An arginine at the end of a largely hydrophobic helix marked one edge of the binding site on the target, the lasso peptide biosynthesis B2 protein from Chloracidobacterium aggregatum. Across this site lay a three-helix minibinder of 76 residues. All structures and binding outcomes described here were predicted by computation, and none was measured.

Target sequence: MLDHLDRLPVRASAGSVPPEAIAQTARAIVRRLPRFGMGECLLRSLVIYAMLRRQQRTDVSLVLGAGSLDSLGRPALHCWIEVNGQPLLETHNLGECFRVMFRHRMPGLTT

Starting binder sequence: DDDDDDIDELVDKFKDDVEDALRVVRRLRRVARRLRKRSSKSEQRALDKALKQIDGALNHPDYLAILFLKLVKLLQ

A model of the two together, with the target as the first chain:
């Protein structure tokens, strides 16, 4: 039995929006609005996390990484979302710039 | 069922999602504080900036709800 054919969702909901589109939209919103002392990457990661949770996705993590770069007051911490082990809104240099310090795994799906 | 009334109802509707995000933020705060105690001065400066940003998120839950609402509307 092909599970896709048996349980095809009705294509009328935002539940089918890919994580990359969610992340790009969240970035656009956060960049254009006041942040009240909150970091852009933290805000972006939080709203992406909440939307992916509403989509009931599996294998989603919120990640905090520490940079090895010496900074005169520059931030050495970065926050991002991973889906299926892959950073969302990745730049090719995340692994070069940041070491994971903390990973909060989204709780498993509940029925 | 004016748009203004609908916006307030939507913010209330997403309040659970915002509270879940705030729980994650509080966990991040605990982790950052623990790491700060065992960090170099350079790392402490980065963690202090992150803790300030974390406090900003905790002080503005209504703003988080508004951002989430805007995201949901743009993705519909």

Each mutant carried a single replacement and was compared with the baseline, meaning the best design so far, beginning with the starting binder.

The first mutant changed binder Leu71 to Asp. This leucine, in helix 3, sat among target Thr25, Ala26, Ile29, Val47 and Met51. The mutant scored far below the baseline and was set aside. No reliable bound arrangement was predicted for it. The likely cause was the cost of burying a carboxylate, which must give up its water, in a mostly nonpolar pocket with no positive partner.

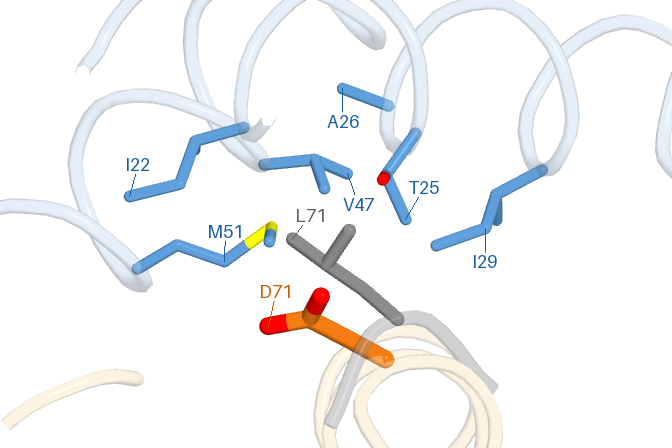
Binder Leu71 to Asp, with the old side chain in gray, the new one in orange, and target residues including Thr25, Ile29, Val47 and Met51 in blue. Only one of the repeated predictions is pictured each time, with dashes for its possible hydrogen bonds; the text counts only contacts that most of the models share.

One turn along helix 3, binder Leu75 rested against target Ile22, Thr25 and Met51. Changing Leu75 to Thr left predicted affinity about the same, so leucine stayed. Threonine touched target Val17 and Thr25, while binder Leu71 picked up the contact with target Ile22. Near the end of the chain, this rearrangement may have made up for the smaller side chain.

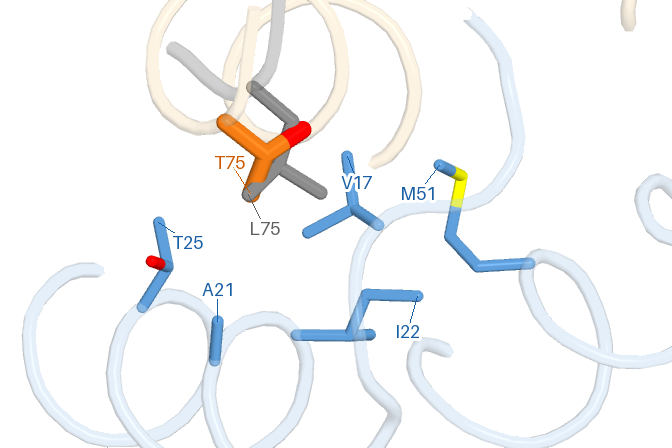
Binder Leu75 to Thr, with target Val17, Ile22, Thr25 and Met51.

In helix 1, binder Asp17 formed salt bridges with target Arg53 and Arg54 and also lay against the latter. The replacement of Asp17 with Ser was computed to be strongly unfavorable and was dropped. The mutant could not be placed on the target with confidence. Serine is short and neutral, so the arginine pair had probably lost a charge that helped locate the helix.

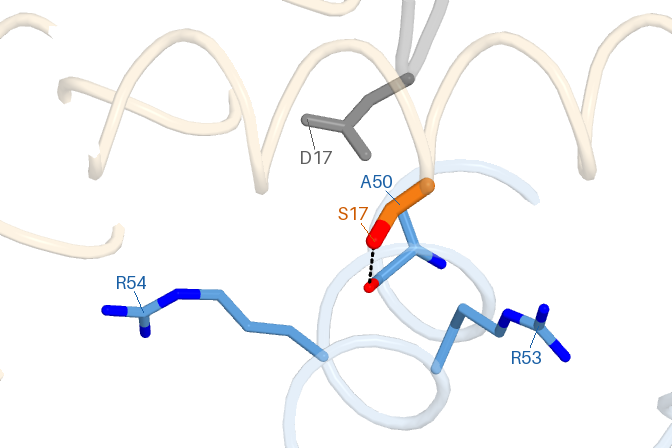
Binder Asp17 to Ser, with target Ala50, Arg53 and Arg54.

The next replacement, binder Phe14 to Tyr, altered a helix 1 ring that leaned on target Arg54. Predicted affinity rose, and the mutant became the baseline. Tyrosine leaned on the same arginine, so the contacts alone did not explain the gain. A ring bearing a hydroxyl may simply have suited this charged edge of the site better.

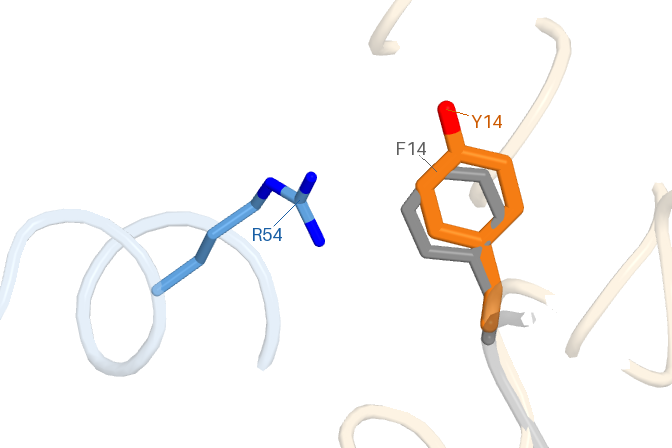
Binder Phe14 to Tyr, with target Arg54.

Binder Ala32, farther along helix 1, had no consistent contact with the target. The Ala32 to Phe mutant was inferior by the score and was not kept. The new ring reached target Leu64, and helix 2 gained contacts, but binder Leu28 lost target Leu64, binder Val24 lost target Leu62, and binder Leu75 lost target Met51. The added bulk seemed to displace packing that was already useful.

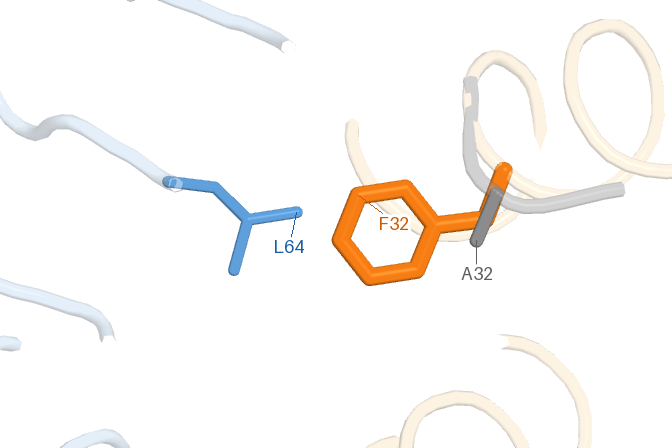
Binder Ala32 to Phe, with target Leu64.

Binder Leu28 to Met changed a helix 1 residue that lay on the target's strands at Leu64 and Phe102. This mutant scored above the baseline, and Met28 was carried forward with Tyr14. Methionine kept both partners and added target Leu42 and Leu62, while binder Val24 gained target Phe102. Its longer, unbranched side chain probably extended into the hydrophobic recess without crowding its neighbors.

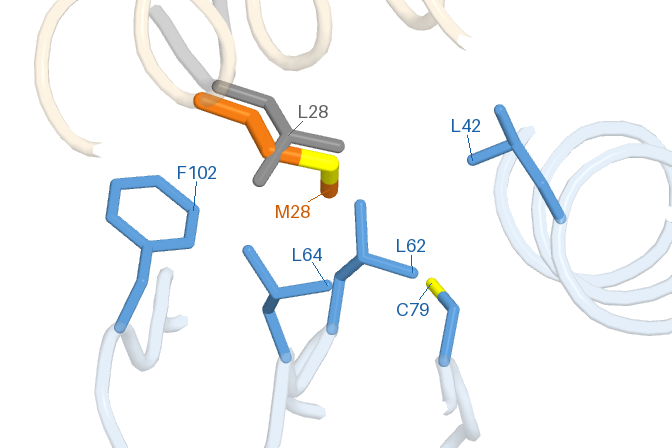
Binder Leu28 to Met, with target Leu42, Leu62, Leu64 and Phe102.

In helix 3, binder Leu67 touched target Leu33 and Leu43. Trimming Leu67 to Ala gave a mutant that scored about level with the baseline, which was retained. Alanine only grazed target Ile29, Val30, Leu33 and Val47. Binder Leu64 gained target Val47, whereas binder Val24 and Met28 lost target Leu62, and binder Tyr63 lost its hydrogen bond to the backbone of target Pro34. The full bulk of leucine was apparently dispensable here.

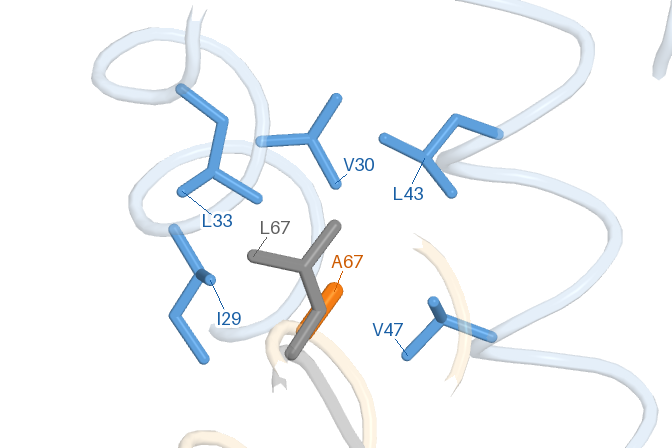
Binder Leu67 to Ala, with target Ile29, Val30, Leu33, Leu43 and Val47.

Another helix 3 mutant changed binder Leu71 to Trp, in the pocket lined by target Thr25, Ala26, Ile29, Val47 and Met51. Predicted affinity fell sharply, and leucine was kept. Tryptophan touched all those residues and target Ile22 besides. However, binder Lys70 parted from target Ile29 and Leu33, and binder Arg27 lost its hydrogen bond to target His104. Taken with the aspartate result, this suggested a pocket selective for size as well as for nonpolar character.

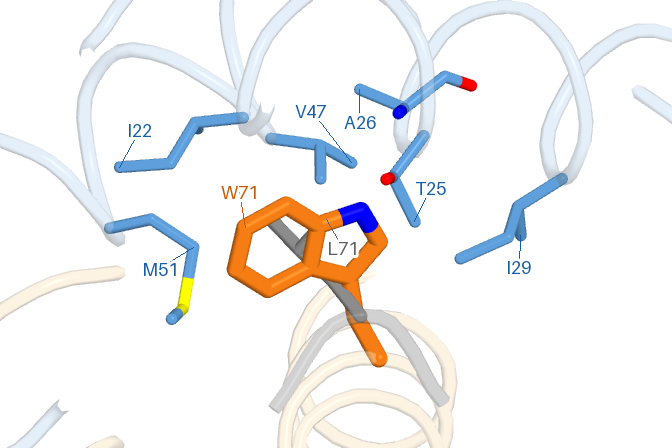
Binder Leu71 to Trp, with target Ile22, Thr25, Ala26, Ile29, Val47 and Met51.

Nearby, binder Phe68 lay across target Ala50, Met51 and Arg54. Enlarging Phe68 to Trp was computed to be unfavorable, and the baseline stood. Of these partners, tryptophan held only Ala50. Binder Lys70 also lost target Ile29, although binder Val31 gained target Met101. The broader indole probably could not settle where the phenyl ring had fitted.

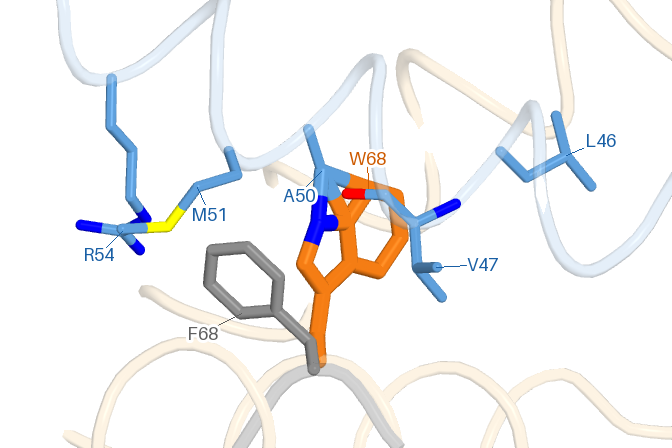
Binder Phe68 to Trp, with target Ala50, Met51 and Arg54.

Binder Arg27, in helix 1, rested on target Phe102 and made a hydrogen bond to target His104. The Arg27 to Trp mutant scored below the baseline and was discarded. Tryptophan still met Phe102, but the hydrogen bond was gone. Arginine's combination of a flexible stem and a polar tip likely served this edge of the sheet better than a rigid ring.

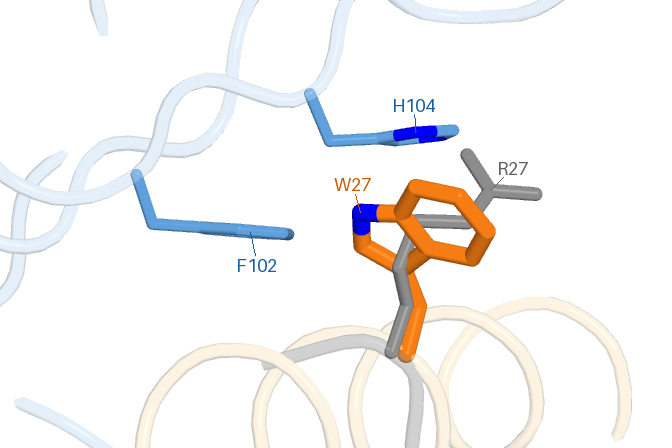
Binder Arg27 to Trp, with target Phe102 and His104.

In helix 2, binder Ala46 to Ile replaced a methyl group that touched target Pro75. The mutant was superior by the score, and Ile46 joined Tyr14 and Met28 in the baseline. Isoleucine kept the proline contact and reached target Ala66, while binder Lys49 formed a hydrogen bond to the backbone of target Pro75. The branched side chain probably filled spare room and steadied the helix against this loop.

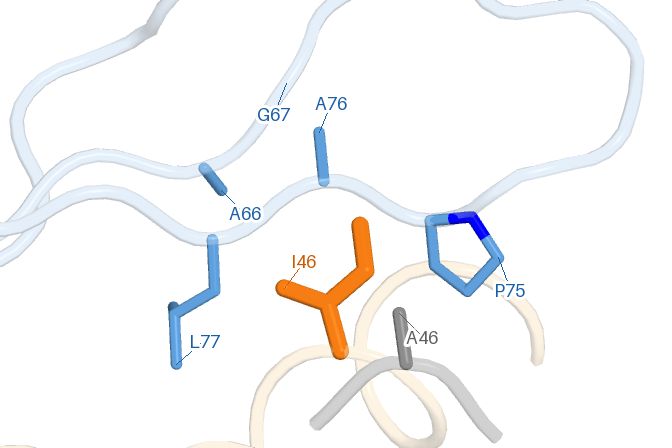
Binder Ala46 to Ile, with target Ala66, Pro75 and Leu77.

In this baseline, binder Leu67 of helix 3 contacted target Leu43. On changing Leu67 to Arg, predicted affinity fell, and the replacement was rejected. Arginine still touched Leu43, but the binder shifted on the target. Helix 1 gained contacts with target Leu46, Ala50 and Arg54, while binder Val24 lost target Tyr49 and Phe102, and binder Met28 lost target Leu62. Since alanine had been tolerated, the trouble was more likely arginine's charge or length than the absence of leucine.

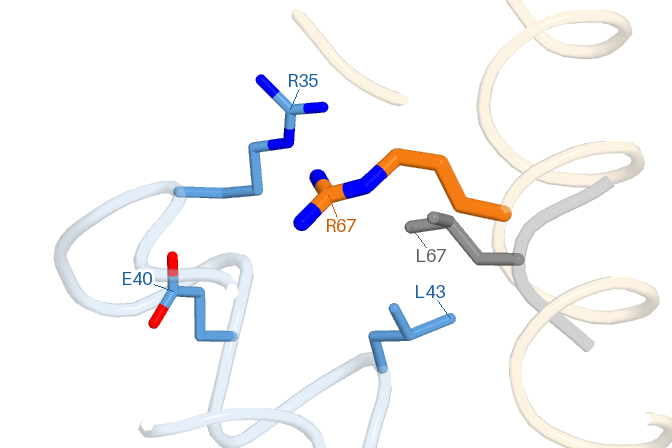
Binder Leu67 to Arg, with the old binder laid onto the new pose and target Arg35, Glu40 and Leu43 drawn.

Binder Val11 to Met altered a position early in helix 1 that had no lasting contact with the target. The replacement was computed to be roughly neutral and was not adopted. Methionine found no steady partner either. Elsewhere, binder Asp17 gained packing against target Arg54, and binder Val24 and Met28 lost target Leu62. The position presumably lay too far from the interface to matter much.

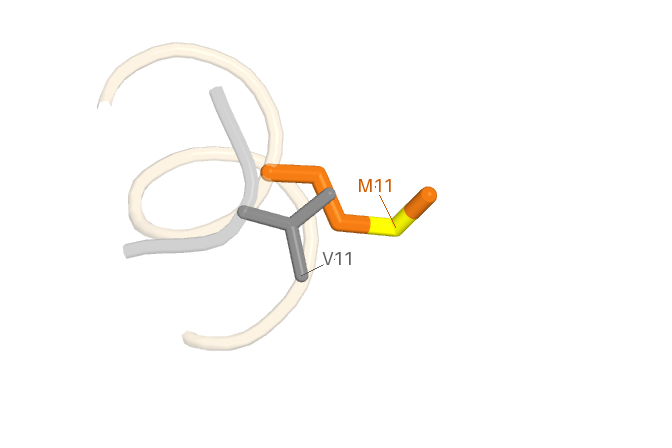
Binder Val11 to Met, with no target residue near enough to be drawn.

Binder Ala57, in helix 2, sat against target Met38. The Ala57 to Met mutant proved inferior by the score, so alanine remained. Methionine kept that contact and extended to target Leu42, Leu43 and Leu46. Binder Ile46 and Tyr63 gained contacts too, but binder Val24 and Met28 lost target Leu62. That loss had also occurred in neutral mutants, so the contacts did not readily explain the result. Crowding between the helices was one possibility.

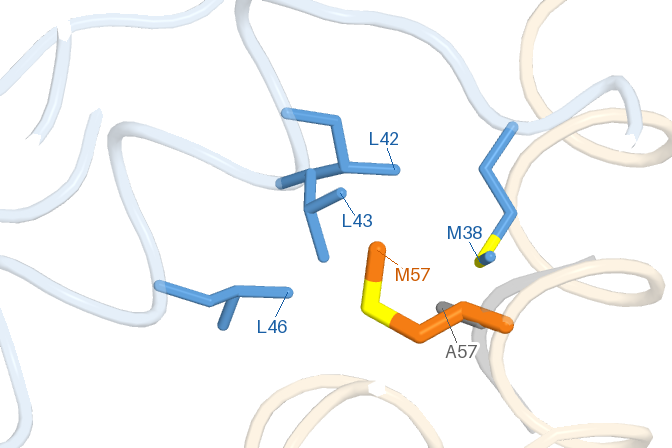
Binder Ala57 to Met, with target Met38, Leu42, Leu43 and Leu46.

Also in helix 2, binder Lys52 only brushed target Gly37. Shortening Lys52 to Ala made little difference to predicted affinity, and the baseline was unchanged. Alanine had no regular contact with the target, which suggested that neither the lysine's charge nor its glancing touch had contributed much.

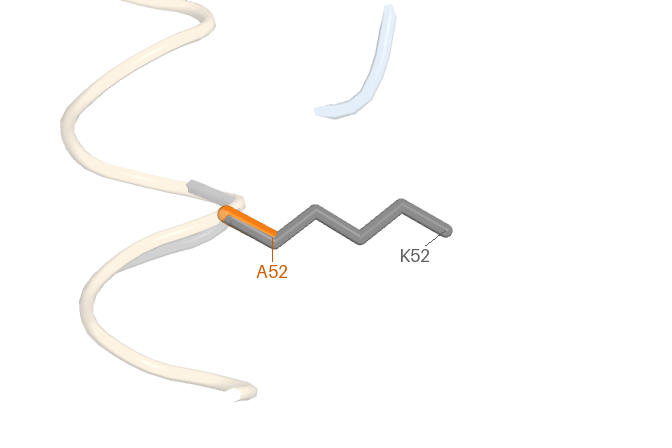
Binder Lys52 to Ala, with no target residue close enough to appear.

Binder Leu64 to Ile moved the branch point of a helix 3 side chain that lay against target Leu43 and Leu46. The mutant scored about the same as the baseline and was not carried forward. Isoleucine met target Met38 instead, and binder Leu35 lost target Met101. One hydrophobic arrangement had apparently been traded for another of similar worth.

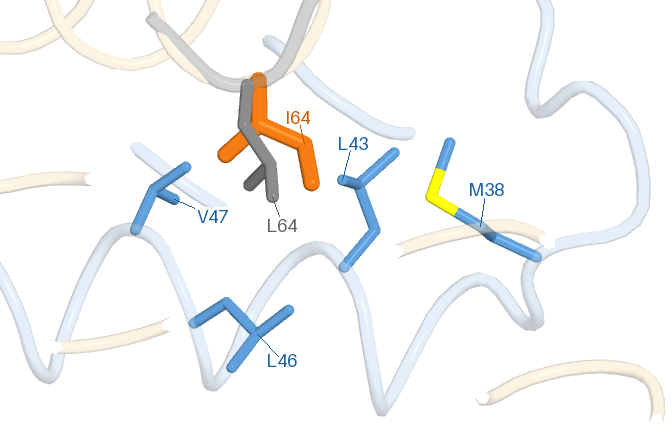
Binder Leu64 to Ile, with target Met38, Leu43, Leu46 and Val47.

The best design overall combined Phe14 to Tyr, Leu28 to Met and Ala46 to Ile. It scored far above the starting binder, and its interface was predicted with confidence.

Final binder sequence: DDDDDDIDELVDKYKDDVEDALRVVRRMRRVARRLRKRSSKSEQRILDKALKQIDGALNHPDYLAILFLKLVKLLQ

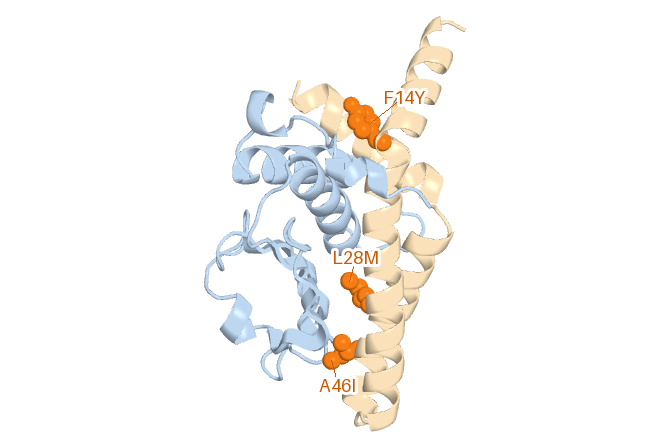
The whole final complex, with the target in pale blue, the binder in pale orange, and the changed side chains Tyr14, Met28 and Ile46 as orange spheres.

The predictions favored a broad, closely fitted hydrophobic face with acidic residues at one edge. The most sensitive binder positions tested were 71, where a medium nonpolar side chain suited the pocket between the target's helices, and 17, where aspartate paired with target Arg54. Around that arginine, the preferred binder rings were tyrosine at 14 and phenylalanine at 68. Toward the target's strands and adjoining loop, the predictions favored a flexible methionine at binder position 28, arginine at 27 and a branched hydrophobic residue at 46. Binder Asp20, Val24 and Tyr63 also lay in the modelled interface but were never varied.

Binder positions 11, 52, 64 and 75 tolerated the replacements tried, and 67 accepted alanine. The predictions disfavored removing the charge at 17, introducing aspartate at 71 or arginine at 67, placing tryptophan at 27, 68 or 71, and putting bulky residues in place of the alanines at 32 and 57. Added contacts alone did not ensure higher predicted affinity, and the favored replacements were those that left the surrounding packing intact.